# Redesigning a minibinder for a bacterial HTH merR-type domain-containing protein

The target is a bacterial HTH merR-type domain-containing protein, or possibly one domain of it.

Target sequence: MNKREIADHEDVSVNTISRWVSLGCPHDRDERGRYIFDPEDVETWRHDNIMPTYNDSDSERPSPKEIATFGLNMAKTFLGYLESCDRCKKRFLADVEAAGKK

Starting binder sequence: SEEEREIRAINREREAALERIDEKAEELAEQIESPERRREFLLLVASVLDGLERLGKIAEEGGDGASEVMLESKEKAKEAIEVLLN

This is the structural model for those sequences.
């Protein structure tokens, strides 16, 4: 499968496949350098390194709106923590530089 | 329906947030000196992005595993922050 075909097979974006390749997702290249993916190898790597596929065998089932709301709230919270960590590092580096000038 | 419209609006906002997460994570990863820790961080972020995209699709189209994806996404996000702080 080429990159677009494997992205469709995995139900992800082409950009996601590119990210996975940079993180070690298994692939080959043809004689012209184009990517070749084996779907079984990609799914095994995804399961082992990203997140497995789950079944709802005995979990409480949240409503569609609850699922969407969780996804948004989690994304906003995680982004907030990432931005906070960045601000802490920048402040520390600025403080070190100021101290070094004295 | 109205609910379907609401869910799509929530998902569009989530996608915008995920794009910002992707960008910020790349910036933060460049500041991680250890290649092993950098890869660990980026794999954790990739797991969060994958999980949150799956939740959006389950909300719009149906499917299994939402509760487990919610729990795992939360755990992976915590682990990613821990890699940054340690």
């Amino acid at each position: 499968m080429n990159k677009r075909e494997i992205a469709d097979h995995e139900d992800v974006s082409v950009n996601t496949i590119s990210r996975w390749v940079s993180l070690g997702c298994p692939h080959d290249r043809d004689e012209r350098g184009r990517y070749i993916f084996d779907p079984e190898d990609v799914e095994t790597w995804r399961h082992d390194n990203i997140m497995p596929t789950y079944n709802d065998s005995d979990s409480e089932r949240p409503s569609p709106k609850e699922i969407a709301t969780f996804g948004l709230n989690m994304a906003k919270t995680f982004l907030g923590y990432l931005e906070s960590c960045d601000r802490c590092k920048k402040r520390f580096l600025a403080d070190v530089e100021a101290a070094g000038k004295k | 329906s109205e609910e379907e419209r609401e869910i799509r609006a929530i998902n569009r906002e989530r996608e915008a947030a995920l794009e910002r997460i992707d960008e910020k994570a790349e910036e933060l990863a460049e500041q991680i000196e250890s290649p092993e820790r950098r890869r660990e961080f980026l794999l954790l972020v990739a797991s969060v992005l994958d999980g949150l995209e799956r939740l959006g699709k389950i909300a719009e189209e149906g499917g299994d595993g939402a509760s487990e994806v919610m729990l795992e996404s939360k755990e992976k996000a915590k682990e990613a922050i821990e890699v940054l702080l340690n």

Every structure and binding outcome here is a computer prediction, not a laboratory measurement.

## The binder's helices and connecting loop

What does Asp22→Tyr/Gly65→Lys do, with one swap in the binder's first helix and one in the loop before its third? It is predicted to leave binding about the same. Tyr22 rests against target Arg19, where aspartate formed a salt bridge. Lys65 lies along target Tyr54, Asn55 and Asp56, which glycine only grazed. The two effects may cancel, or both may be small. The starting binder remains the template, the best design so far, on which the next is built.

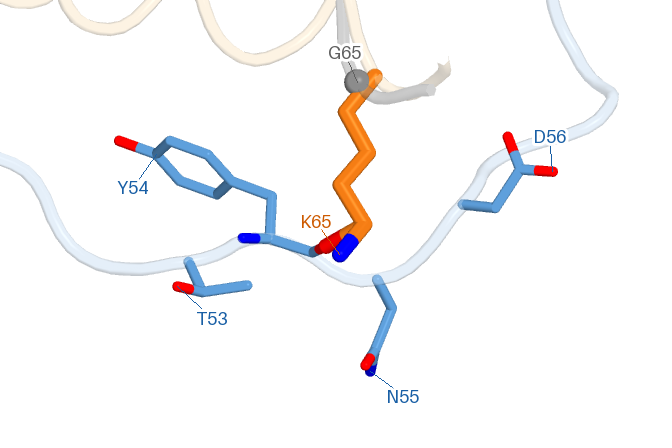
Gly65→Lys beside target Thr53, Tyr54, Asn55 and Asp56, with the old side chain in gray, the new one in orange and target residues in blue. The close-ups each come from a single predicted structure, whose polar contacts are dashed; the discussion ignores those that don't recur across predictions.

How about Ala66→Pro, at the start of the third helix? This swap is predicted to improve binding. Alanine touched target Ile67, and proline keeps that contact while adding Arg61 and Pro62. Proline often suits a helix's first turn, so its ring may supply both rigidity and extra surface. That apparently outweighs the loss of binder Asp64's salt bridge to target Arg61 and binder Ser67's hydrogen bond to the backbone of target Glu60. Pro66 joins the template.

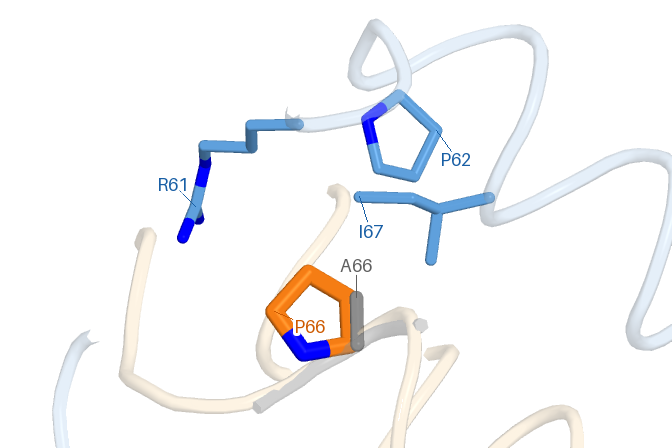
Ala66→Pro with target Arg61, Pro62 and Ile67.

What happens with Ile10→Asp/Glu13→Met in the first helix? The pair is predicted to impair binding. Asp10 still meets target Ala68 and Leu72 and adds a hydrogen bond to Thr69, while Met13 touches target Leu72 as glutamate did. Placing a charge against nonpolar side chains may cost more than the hydrogen bond repays, though either swap could be responsible.

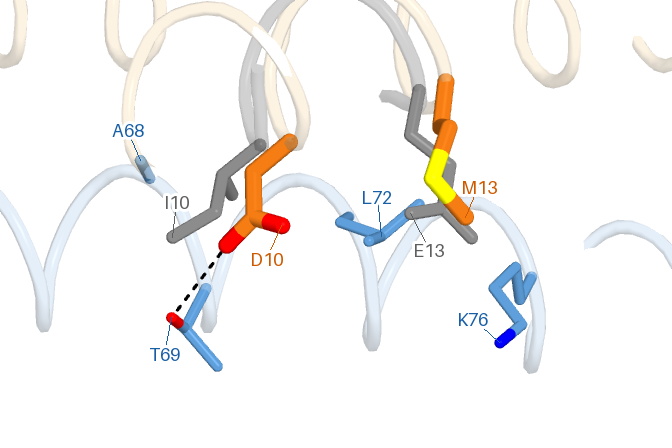
Ile10→Asp/Glu13→Met with target Ala68, Thr69, Leu72 and Lys76.

How does Ala59→Glu fare in the second helix? Predicted binding is severely impaired. Alanine's methyl group sat against target Ile67 and Ala68, whereas glutamate meets Pro64 and Ile67. Binder Arg54 also loses its hydrogen bonds to the backbone of target Met51 and Pro52. A long, charged side chain probably fits poorly in this nonpolar spot.

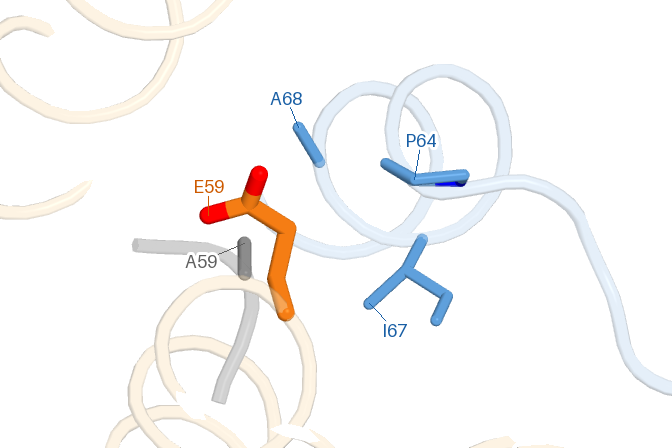
Ala59→Glu with target Pro64, Ile67 and Ala68.

## Around the target's Phe78 and Leu23

What comes of Arg20→Tyr/Ile81→Trp, which puts aromatic rings in the first and third helices? Together they are predicted to impair binding. Tyr20 stays against target Leu79 but cannot keep arginine's salt bridge to Glu83. Trp81 retains target Tyr81 and Cys85 while losing Phe78 and Leu82, so the larger side chain reaches less of this hydrophobic patch. Either loss could explain the result.

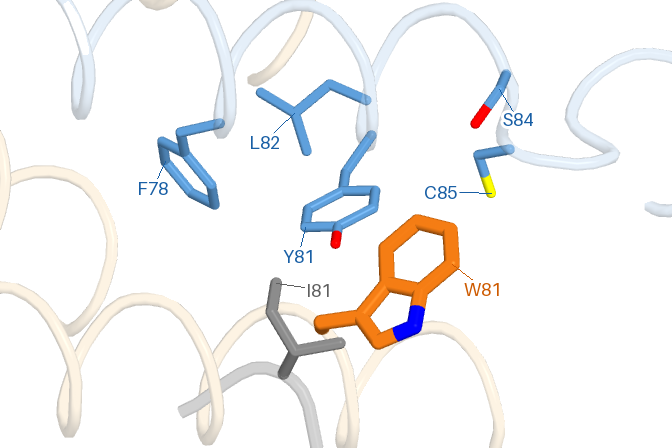
Ile81→Trp with target Phe78, Tyr81, Leu82, Ser84 and Cys85.

And Leu43→Lys, in the second helix? The swap is expected to impair binding. Leucine nestled against target Leu23 and Trp45, but lysine finds no lasting partner. The binder shifts position, and its Asp22 loses the salt bridge to target Arg19. This suggests that the leucine's fit helps hold this side of the interface in place.

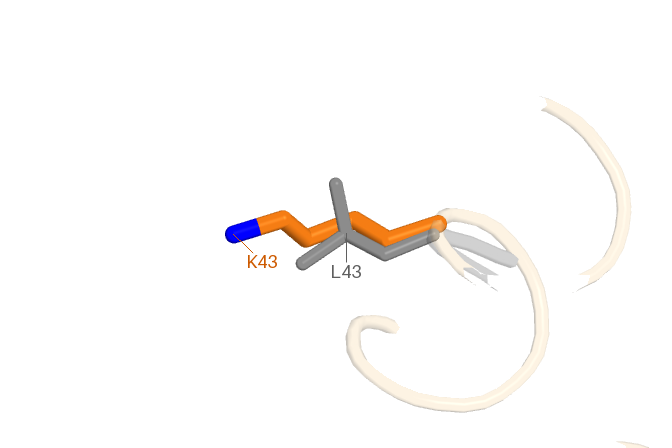
Leu43→Lys, with the old binder overlaid on the new pose and no target residue close enough to draw.

Where does Ile21→Arg/Glu27→Ile, both in the first helix, leave the design? Binding is predicted to be greatly impaired. Ile21 lay among target Ala75, Phe78 and Leu79, and Glu27 sat near the like charge of target Asp86. Neither replacement holds a contact, and binder Arg20 lets go of target Leu79 and Glu83. Trading a hydrophobic anchor for a charge is the likelier cause, although the pair does not isolate it.

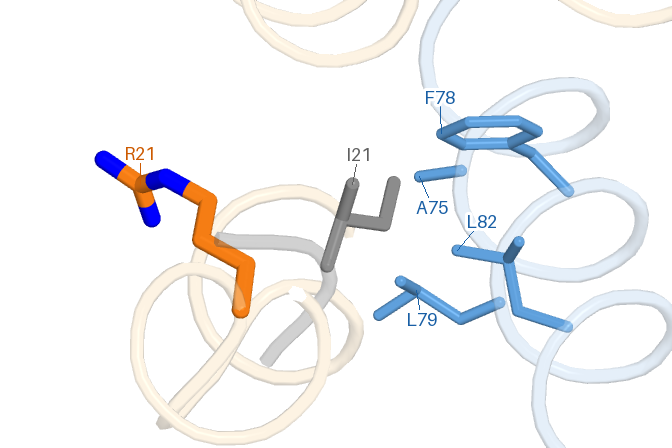
Ile21→Arg with target Ala75, Phe78, Leu79 and Leu82.

## The second helix and its neighbors

What is the effect of Gly51→Asn/Pro66→Asp, in the second and third helices? It is predicted to impair binding. Asn51 loses glycine's faint touch on target Met51. Asp66 keeps target Ile67 but gives up Arg61 and Pro62, and the binder settles differently on the target. That fits the earlier benefit of proline, though Asn51 may contribute too.

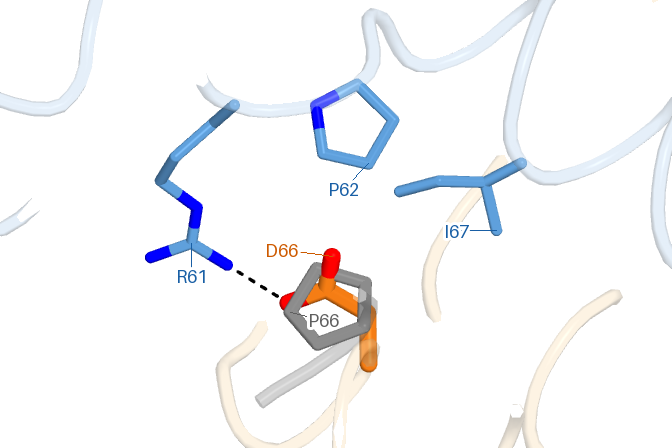
Pro66→Asp with target Arg61, Pro62 and Ile67.

Does Ile58→Met, in the second helix, make a difference? Yes, it impairs modelled binding. Both side chains only brush target Arg61 and Ile67, so the direct contacts do not explain why. The effect may be indirect, since binder Arg54 loses its hydrogen bonds to the backbone of target Met51 and Pro52.

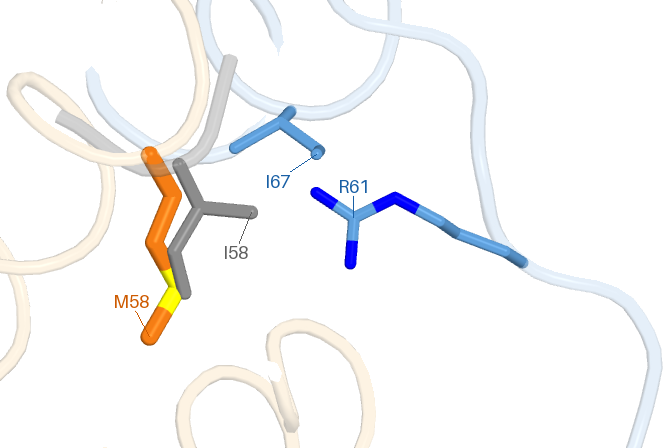
Ile58→Met with target Arg61 and Ile67.

What about Asp22→Glu/Leu43→Phe, which enlarges an acid in the first helix and a nonpolar residue in the second? This combination is predicted to impair binding. Glu22 does not keep the salt bridge to target Arg19, and Phe43 does not take over leucine's contacts with target Leu23 and Trp45. Length and shape seem to matter as well as chemical class, though one swap could be dislodging the other.

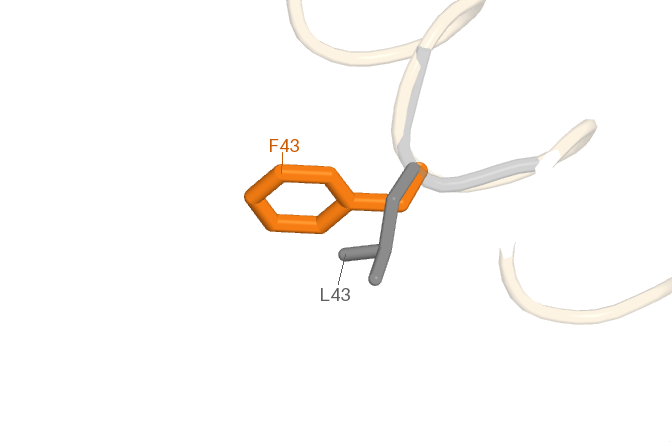
Leu43→Phe, with the old binder superimposed on the new pose and no target residue near enough to show.

How does the third helix respond to Val69→Asp? The swap is predicted to impair binding severely. Valine lay against target Met51 and Tyr54, and a carboxylate is plausibly a poor partner for those largely nonpolar side chains. The new design cannot be placed reliably on the target, so its contacts are unknown.

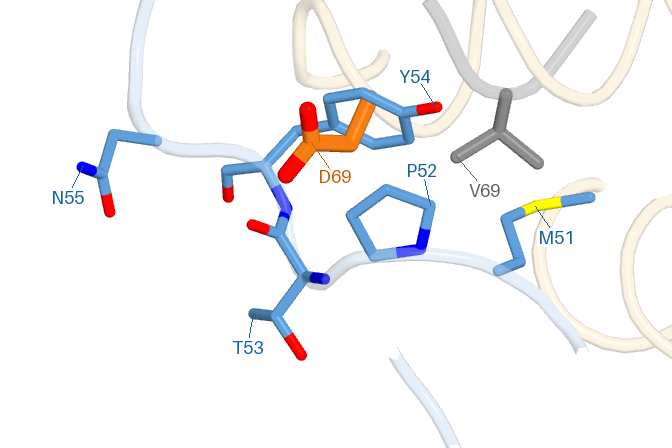
Val69→Asp laid onto the earlier design's pose, with target Met51, Pro52, Thr53, Tyr54 and Asn55.

What follows from Leu18→Val/Leu43→Gln, in the first and second helices? Computed binding is impaired. Val18 loses a marginal contact with target Ala75, Gln43 engages neither Leu23 nor Trp45 on the target, and the binder moves. The swaps are not separated here, but charged, aromatic and neutral polar replacements have now all failed to reproduce binder Leu43's contacts.

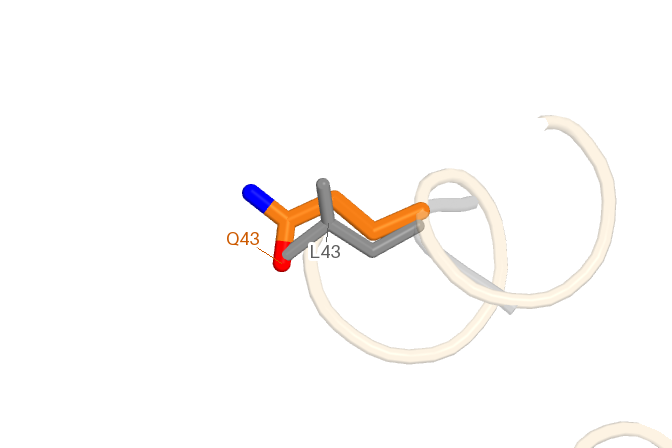
Leu43→Gln, with the old binder laid over the new pose and no target residue within drawing range.

## Along the first and second helices

What does Glu3→Ile/Glu27→Asn do to the design, taking two acids off the first helix? It is predicted to improve binding. Glu3 only skimmed target Lys65, Glu27 sat near target Asp86, and neither new residue makes a steady contact. Relief of the repulsion from target Asp86 is a reasonable explanation, though neither swap is tested alone. Both enter the template alongside Pro66.

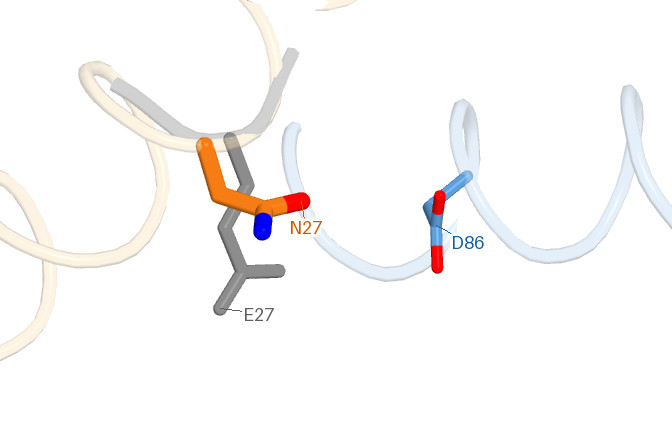
Glu27→Asn with target Asp86.

How does Arg14→Met, also in the first helix, compare with this template? The prediction is impaired binding. Methionine lies against target Gly71 and Leu72 just as arginine did, while farther away binder Lys74 loses touch with target Met74. These contacts offer no clear reason for the result.

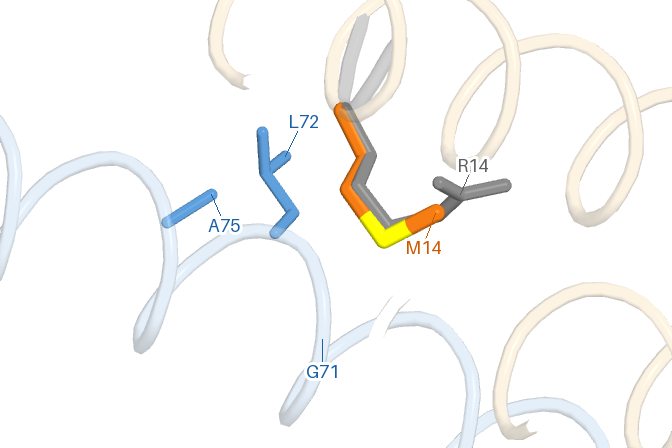
Arg14→Met with target Gly71, Leu72 and Ala75, the old binder overlaid on the new pose.

What if the swap is Ser47→Ile, in the second helix? It is expected to impair binding. Serine made a hydrogen bond to the backbone of target Ile50, and isoleucine, lacking a hydroxyl, simply leans on that residue. Binder Leu43 also parts from target Trp45. A small polar group appears more useful here than added hydrophobic bulk.

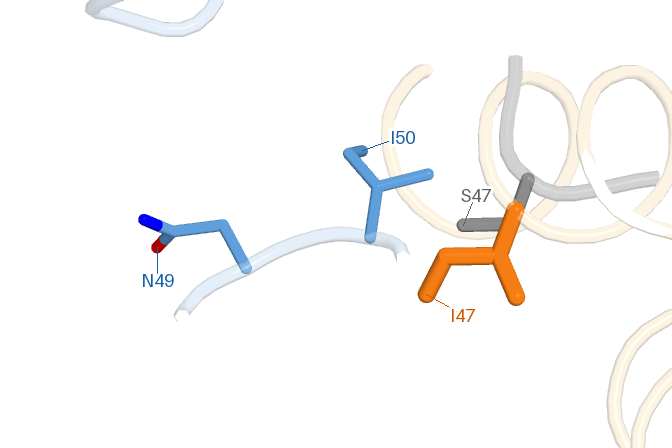
Ser47→Ile with target Asn49 and Ile50.

And Ala59→Trp, farther along the same helix? This is predicted to impair binding sharply. In the template, alanine touches target Pro64, Ile67 and Ala68, but tryptophan reaches only Pro64, and binder Met70 loses target Ile67. With both an acid and an aromatic faring so poorly, lack of room is the simplest inference.

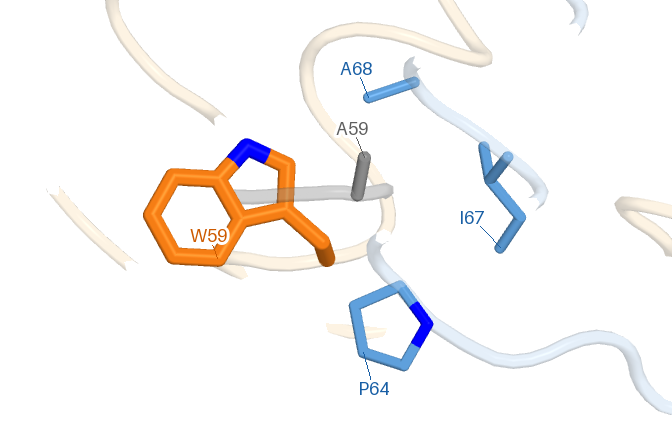
Ala59→Trp with target Pro64, Ile67 and Ala68.

## The binder's loop and N-terminal end

What results from Ile3→Glu/Asp64→Ser, which restores the original residue in the first helix and alters the loop? Predicted binding improves. Glu3 again just grazes target Lys65. Ser64 keeps aspartate's contact with target Asn55, removes a negative charge beside target Asp56 and adds a hydrogen bond to the backbone of target Tyr54. The contacts point to serine as the likelier contributor, without proving it. Both swaps are carried into the template.

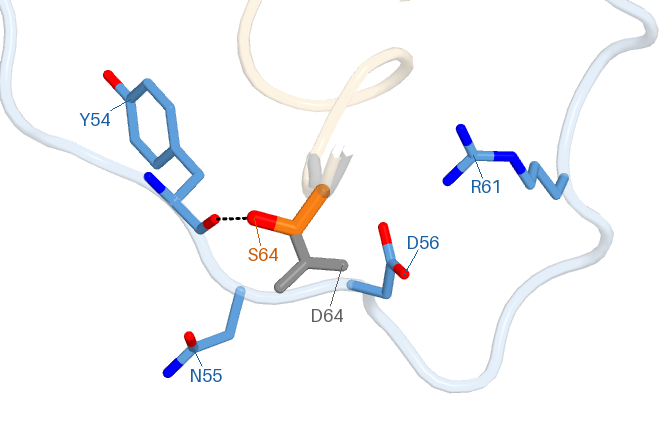
Asp64→Ser with target Tyr54, Asn55, Asp56 and Arg61.

How does Glu6→Lys/Leu49→Ala, in the first and second helices, turn out? The pair is predicted to impair binding greatly. Glu6 formed a salt bridge with target Lys65, which Lys6 loses and would tend to repel. Binder Glu13's salt bridge to target Lys76 goes too. Leu49 only brushed target Arg19, a contact alanine lacks, but shrinking it could also loosen the binder's own fold. The template stays as it is.

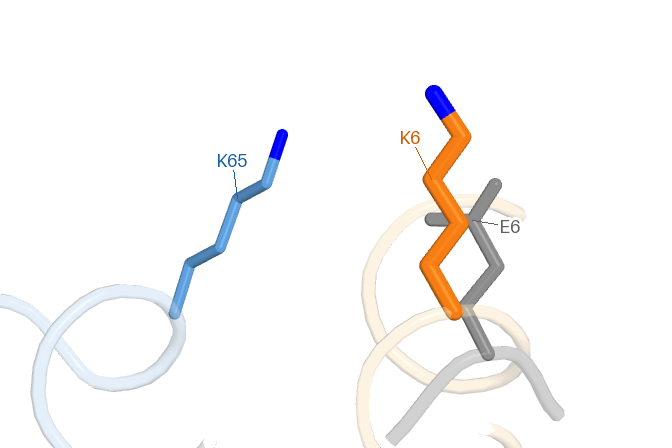
Glu6→Lys with target Lys65.

## The whole interface

The best design carries Glu27→Asn/Asp64→Ser/Ala66→Pro, a combination predicted to improve binding greatly over the start.

Its sequence is: SEEEREIRAINREREAALERIDEKAENLAEQIESPERRREFLLLVASVLDGLERLGKIAEEGGSGPSEVMLESKEKAKEAIEVLLN

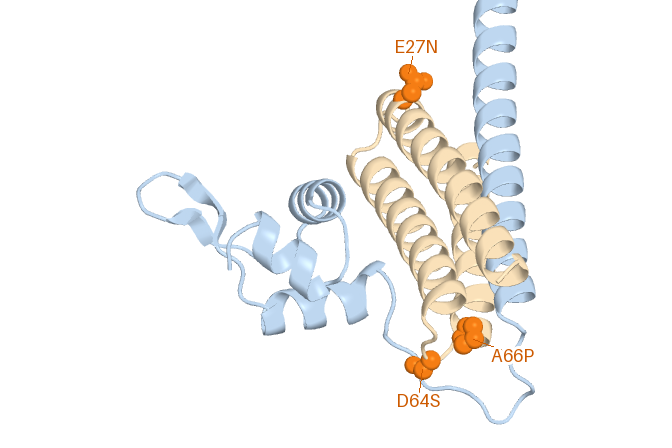
The whole final complex, with the target in pale blue, the binder in pale orange and the side chains that differ from the start as orange spheres.

The predictions favor a binder that lays well-fitted nonpolar side chains along the target helix running from Pro64 to Leu82. Binder Ile10 covers target Ala68 and Leu72, while binder Ile21 and Ile81 share target Phe78 and Leu82. Single swaps give the clearest preferences on the binder: a small alanine at 59 and a proline at 66 beside target Ile67, leucine at 43 against target Leu23 and Trp45, and valine over an acid at 69 beside target Tyr54. They also favor keeping binder Arg14 and Ile58, for less obvious reasons.

Around these contacts, the predictions favor complementary charges, with binder Glu6, Arg20 and Asp22 facing target Lys65, Glu83 and Arg19, respectively. Neutral polar residues at binder positions 27 and 64 appear to suit the nearby target Asp86 and Asp56, although all these charge preferences rest on paired swaps. Serines at binder positions 47 and 64 supply hydrogen bonds to the target backbone. What the predictions discourage is charge on the nonpolar patches, like charges facing each other, and extra bulk where a smaller side chain already fits.